We began with a 117-residue nanobody whose three CDR loops sat against a mostly helical face of an integrase from a Hyphomicrobiales bacterium. Every structure and change in binding described here was computed, not measured.

The target sequence: MTKGEAEKAIRQLCHQWRRAEGYSHTPVTDLNFSAFYDWLARNHGAKLEFKTTSDVRYNVQTWFDREFRRP

The starting nanobody: QVQLVESGGGLVQSGDSLRLSCTASGRISDLLIMGWYRQAPGKRRELVADISNGDITVYADSVKGRFTISRDNTKDTVYLQMNSLKPEDTAVYYCNALDQETREDYWGKGTQVTVSS

Numbering runs sequentially along each chain, with no antibody scheme. The target's Arg19 formed salt bridges with the binder's Asp50 and Asp105 and a hydrogen bond with its Asn96. In CDR1, Leu32 and Ile33 lay against target His15, with Ile33 also reaching Gln16 and Arg19. In CDR2, Ser52 and Asn53 hydrogen-bonded to target Gln12, Ile56 covered target Ala9 and Leu13, and Val58 met target Gln16 and Trp39. Each step started from the best design so far, the parent sequence.

The first step was S52D/D105G, and predicted binding strength shrank sharply. The variant could not be placed reliably on the target. Glycine removed a charged partner of target Arg19, while aspartate put a charge where serine had bonded to target Gln12. Either could have been responsible.

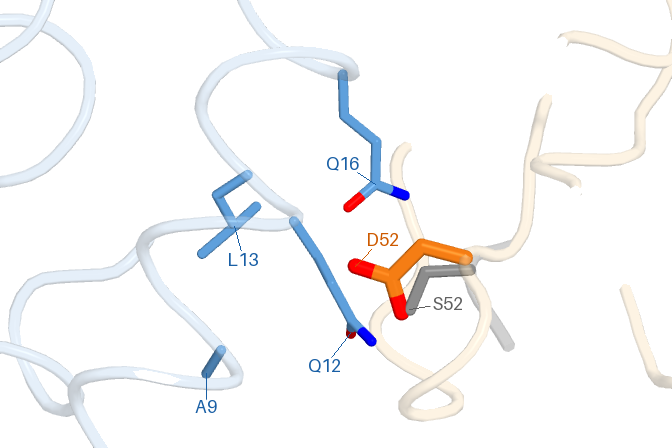
S52D overlaid on the parent's pose, with the old side chain gray, the new one orange, and target Ala9, Gln12, Leu13 and Gln16 blue. Only one of the repeated predictions is pictured each time, with dashes for its possible hydrogen bonds; only those that persist from model to model count as bonds in the text.

Next came I56V/L98F/D105S; relative to the parent sequence, modelled binding deteriorated. The shorter Val56 kept target Leu13 but lost Ala9, and Ser105 gave up the salt bridge to target Arg19. Phe98 settled against target His15 as binder Leu32 left it. A new hydrogen bond from binder Tyr37 to Arg19 apparently could not compensate.

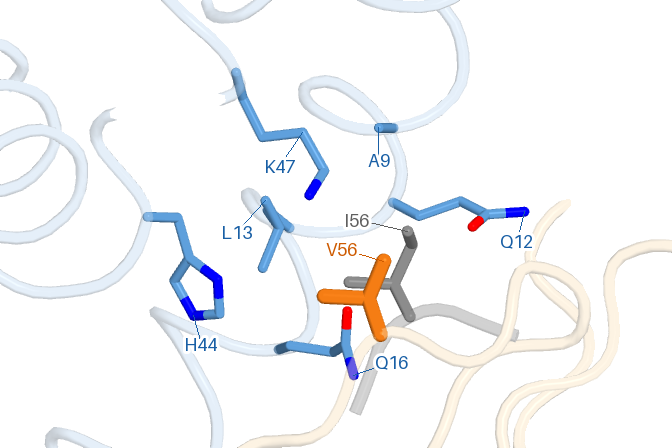
I56V beside target Ala9, Leu13 and Gln16.

In the presence of I56R/N96L, computed binding appeared greatly diminished, and no dependable pose emerged. Arginine brought a long, charged chain to a position that had covered nonpolar target Ala9 and Leu13. Leucine could not supply Asn96's hydrogen bond to target Arg19. Both were plausible costs.

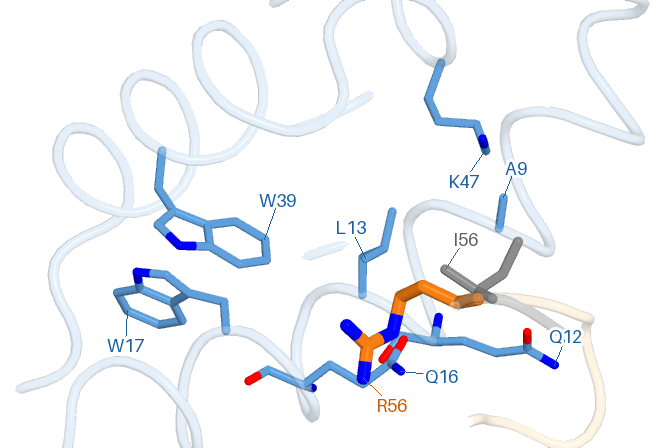
I56R overlaid on the parent's pose, near target Ala9, Leu13 and Lys47.

The L32D/I56Y/N96F variant was expected to bind far more weakly than the parent sequence. It adopted a different pose: Asp32 paired with target Lys3, Tyr56 lay against target Lys8, Arg11 and Glu67, and Phe96 met target Arg66. All three positions had abandoned their original partners, and the new ones seemed poor substitutes.

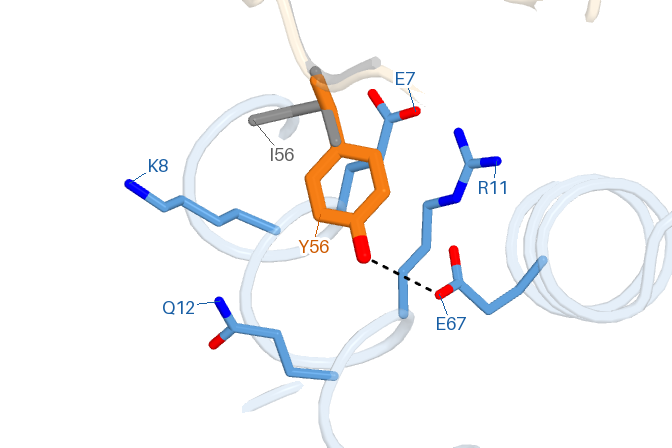
I56Y with the old binder overlaid on the new pose, near target Lys8, Arg11 and Glu67.

For predicted binding, I33F/D50S/E101K was highly detrimental. Phe33 kept isoleucine's partners, and position 101 had no stable contact before or after. Ser50 still hydrogen-bonded to target Gln16, but the salt bridge to Arg19 vanished, as did binder Asn96's bond to that arginine. This pointed toward the lost charge without isolating it.

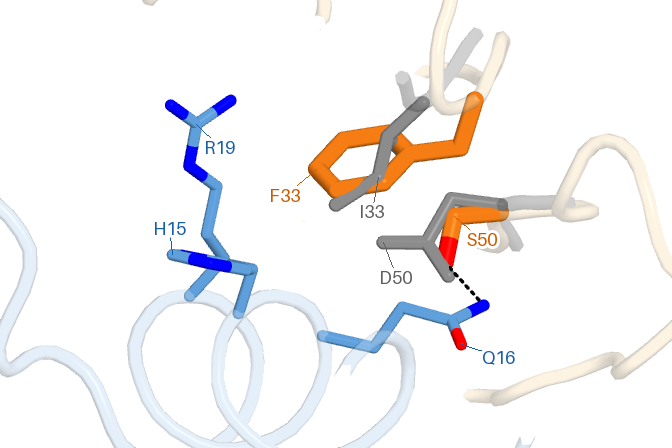
I33F/D50S with target His15, Gln16 and Arg19.

With N53D/L98I/D99G, modelled affinity was roughly retained. Asp53 preserved the hydrogen bond to target Gln12, Ile98 rested on target Arg19 where leucine had only grazed it, and position 99 remained uninvolved. Extra packing from binder Tyr37, Leu47 and Asp50 brought no clear gain, so the starting design remained the parent sequence.

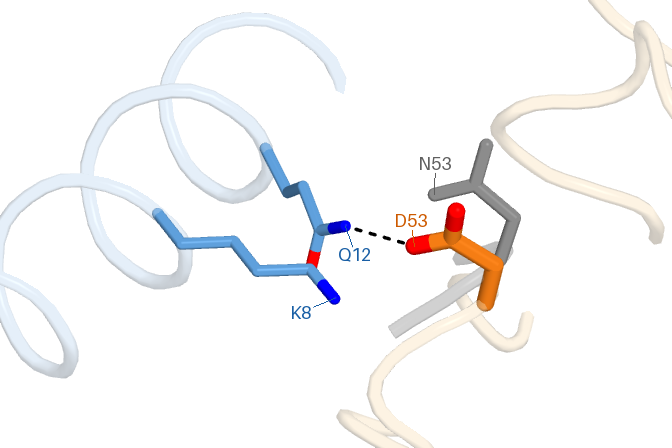
N53D beside target Lys8 and Gln12.

For S52G/G54V/V58T, predicted binding strength grew. Gly52 surrendered serine's hydrogen bond to target Gln12, but Val54 now covered target Lys8, Ala9 and Gln12, where glycine had made almost no contact. Binder residues 53 and 54 both formed backbone hydrogen bonds with Gln12, and Thr58 kept valine's partners. Perhaps the reshaped loop fitted the helix better, though no single replacement could take the credit. All three were carried forward.

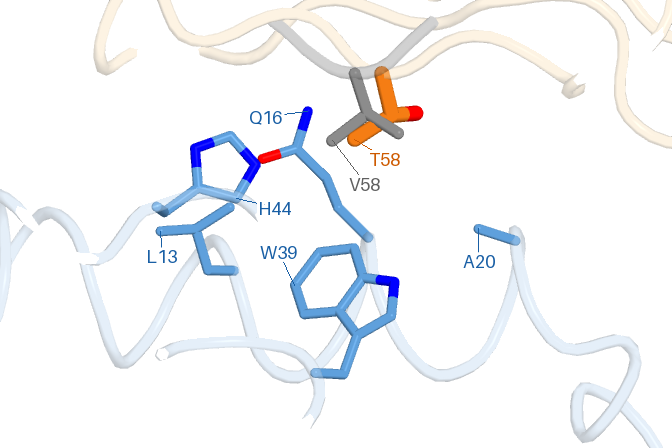
V58T near target Gln16 and Trp39.

Then came I33T/I56V/L98Q; against this new parent sequence, computed binding deteriorated severely, with no trustworthy pose. Ile33 and Leu98 had both leaned on target His15, and Ile56 on target Ala9, Leu13 and Lys47. Making all three smaller or more polar probably removed too much hydrophobic surface.

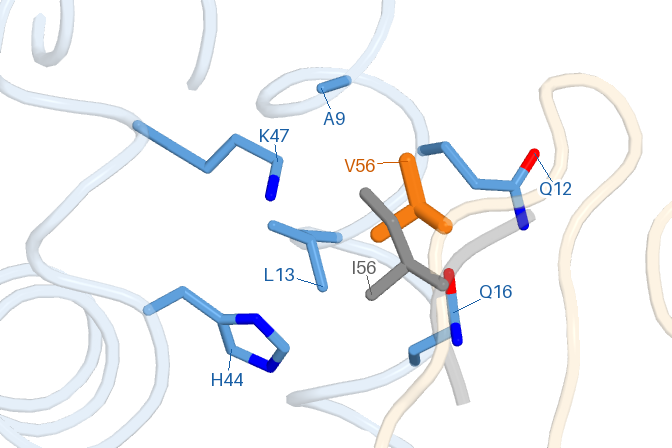
I56V among target Ala9, Leu13 and Lys47.

With I33F/T57I present, modelled binding appeared much weaker, and the binder's placement was uncertain. Ile33 had spanned target His15, Gln16 and Arg19, whereas Thr57 had only brushed the target. Phe33 had kept those contacts in an earlier variant, so contacts alone did not explain this loss.

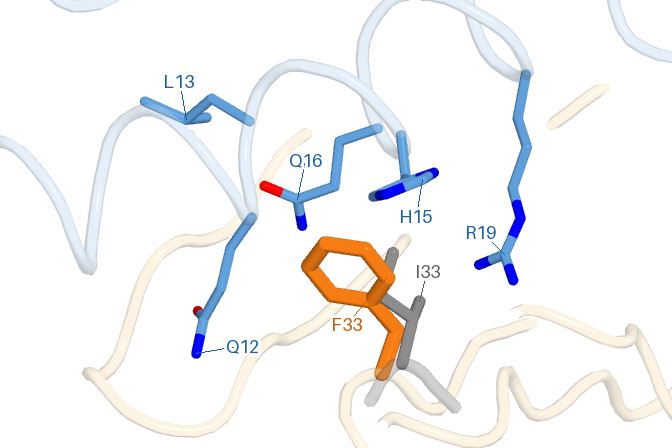
I33F facing target His15, Gln16 and Arg19.

The G52S/I56V variant was predicted to bind far less well than the parent sequence, and it found no convincing pose. Valine shortened the side chain covering target Ala9, Leu13 and Lys47. Serine had bonded to target Gln12 in the starting design, but may no longer have fitted a loop containing Val54.

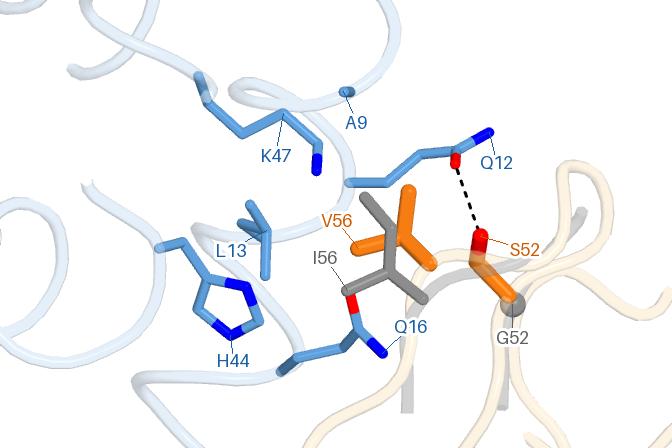
G52S/I56V with target Ala9, Gln12, Leu13 and Gln16.

For computed binding, L32W/D50T was strongly detrimental. Trp32 kept target Gln12 and His15 and added Arg11. Thr50 held the hydrogen bond to target Gln16 but lost the salt bridge to Arg19, which also parted from binder Tyr37 and Asn96. As with serine earlier, a hydroxyl seemed unable to stand in for the carboxylate.

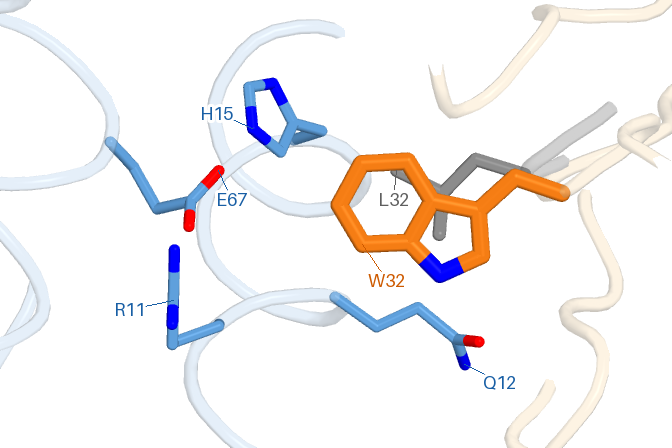
L32W near target Arg11, Gln12 and His15.

After L32A/G52R/V54F, predicted affinity was greatly reduced, and no pose could be trusted. Alanine trimmed a side chain that had touched target Gln12 and His15. Arginine and phenylalanine added bulk where CDR2 ran close to target Gln12, which may have crowded the loop off the helix.

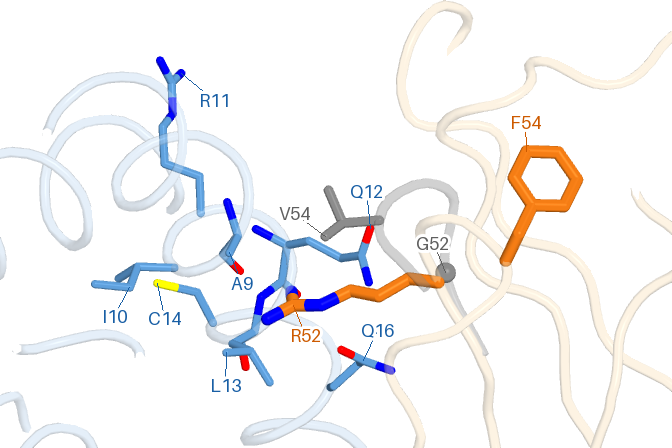
G52R/V54F overlaid on the parent's pose, beside target Ala9, Gln12 and Leu13.

For V54I/I56T, modelled binding strength fell steeply. Ile54 touched target Lys8 and Gln12 but lacked valine's Ala9 contact and backbone hydrogen bond. Thr56 gained a hydrogen bond to target Gln16 while losing Ala9 and Lys47. Neither position now covered Ala9, and the added polar contact apparently did not make up for it.

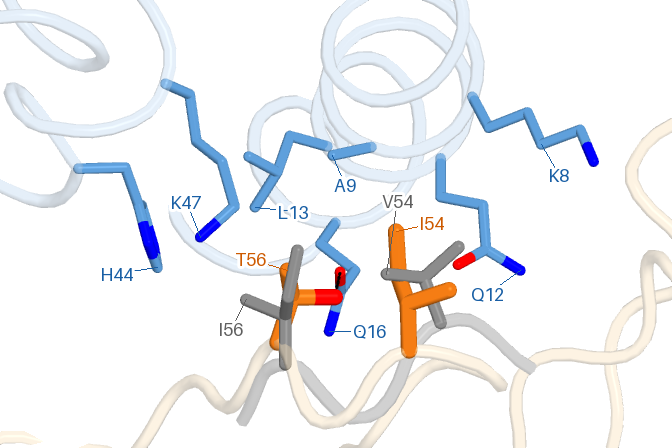
V54I/I56T along target Lys8, Ala9, Leu13 and Gln16.

The next step was V54I/T58V; relative to the parent sequence, predicted binding improved. With Ile56 in place, Ile54 kept all of valine's contacts, and the restored Val58 met target Gln16 and Trp39 just as threonine had. The partners were unchanged, so the gain may have come from added nonpolar surface. This also made I56T the likelier cause of the previous loss. The variant became the parent sequence.

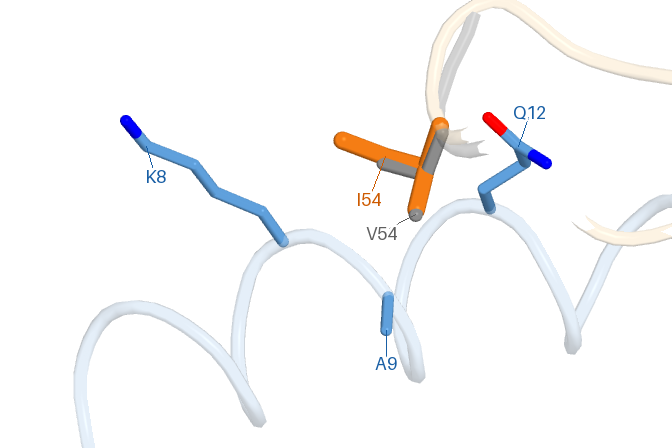
V54I beside target Lys8, Ala9 and Gln12.

In the presence of G52H/R103Y, computed binding appeared far weaker, with no reliable placement. Arg103 had hydrogen-bonded to target His15 and formed a salt bridge with target Glu67, a pairing that neutral tyrosine could not reproduce. Histidine also added bulk at binder position 52, so the cause remained ambiguous.

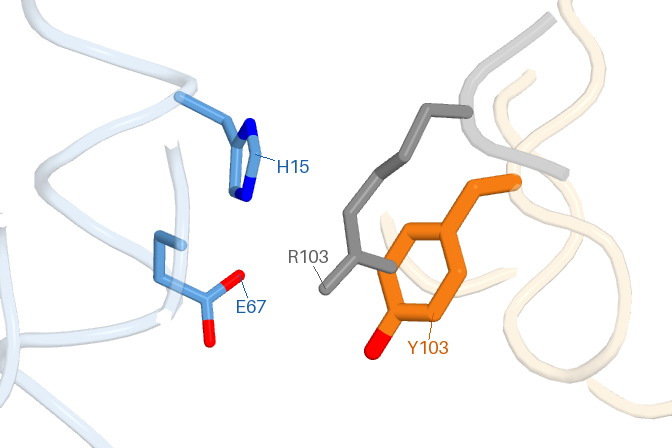
R103Y with target His15 and Glu67.

The L32E/I51L variant was expected to bind about as well as the parent sequence, and it was not carried forward. Glu32 lost leucine's contacts with target Gln12 and His15, while position 51 still only skimmed target Gln16. Binder Ile33 traded its usual partners for Gln12. New contacts, from binder Leu98 to target Arg19 and binder Gln100 to His15, may have balanced the losses.

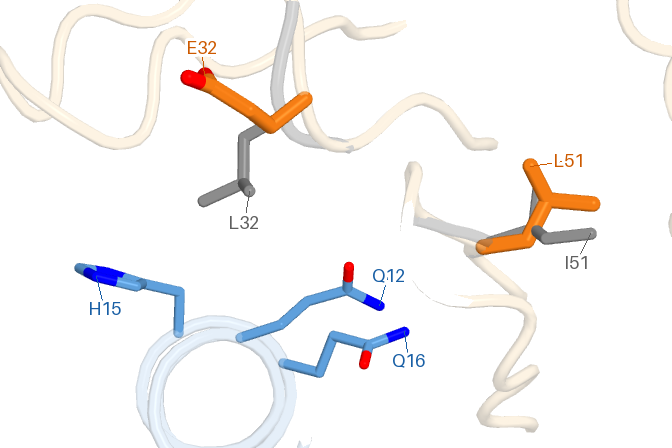
L32E/I51L near target Gln12, His15 and Gln16.

The best design overall came from the V54I/T58V step: QVQLVESGGGLVQSGDSLRLSCTASGRISDLLIMGWYRQAPGKRRELVADIGNIDITVYADSVKGRFTISRDNTKDTVYLQMNSLKPEDTAVYYCNALDQETREDYWGKGTQVTVSS

Because position 58 had returned to valine, it differed from the start only by S52G/G54I. Its interface was modelled with confidence, and its predicted binding was far better.

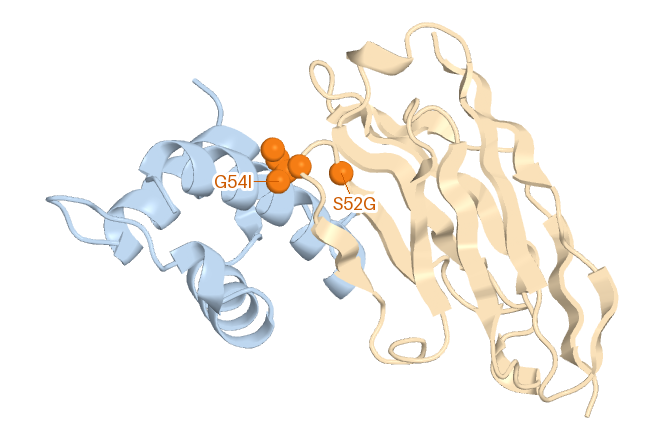
The final complex, with the target pale blue, the binder pale orange and side chains that differ from the start as orange spheres.

So what did this target want from a binder? The predictions favored a hydrophobic CDR2 lying along the helix: Ile54 over target Lys8, Ala9 and Gln12, Ile56 over target Ala9, Leu13 and Lys47, and Val58 against target Gln16 and Trp39, with a tiny Gly52 alongside. They also favored keeping binder Asp50, Asn96 and Asp105 around target Arg19, and a positive Arg103 opposite target Glu67. Ile33 was the safer choice in CDR1, while binder positions 32, 51, 53, 98 and 99 each tolerated a replacement.

Since replacements always came in groups, the warnings were inferences. Still, the predictions argued against neutralizing the acids that faced target Arg19, enlarging binder position 52, or exchanging binder Ile56 for a shorter, polar, charged or aromatic side chain.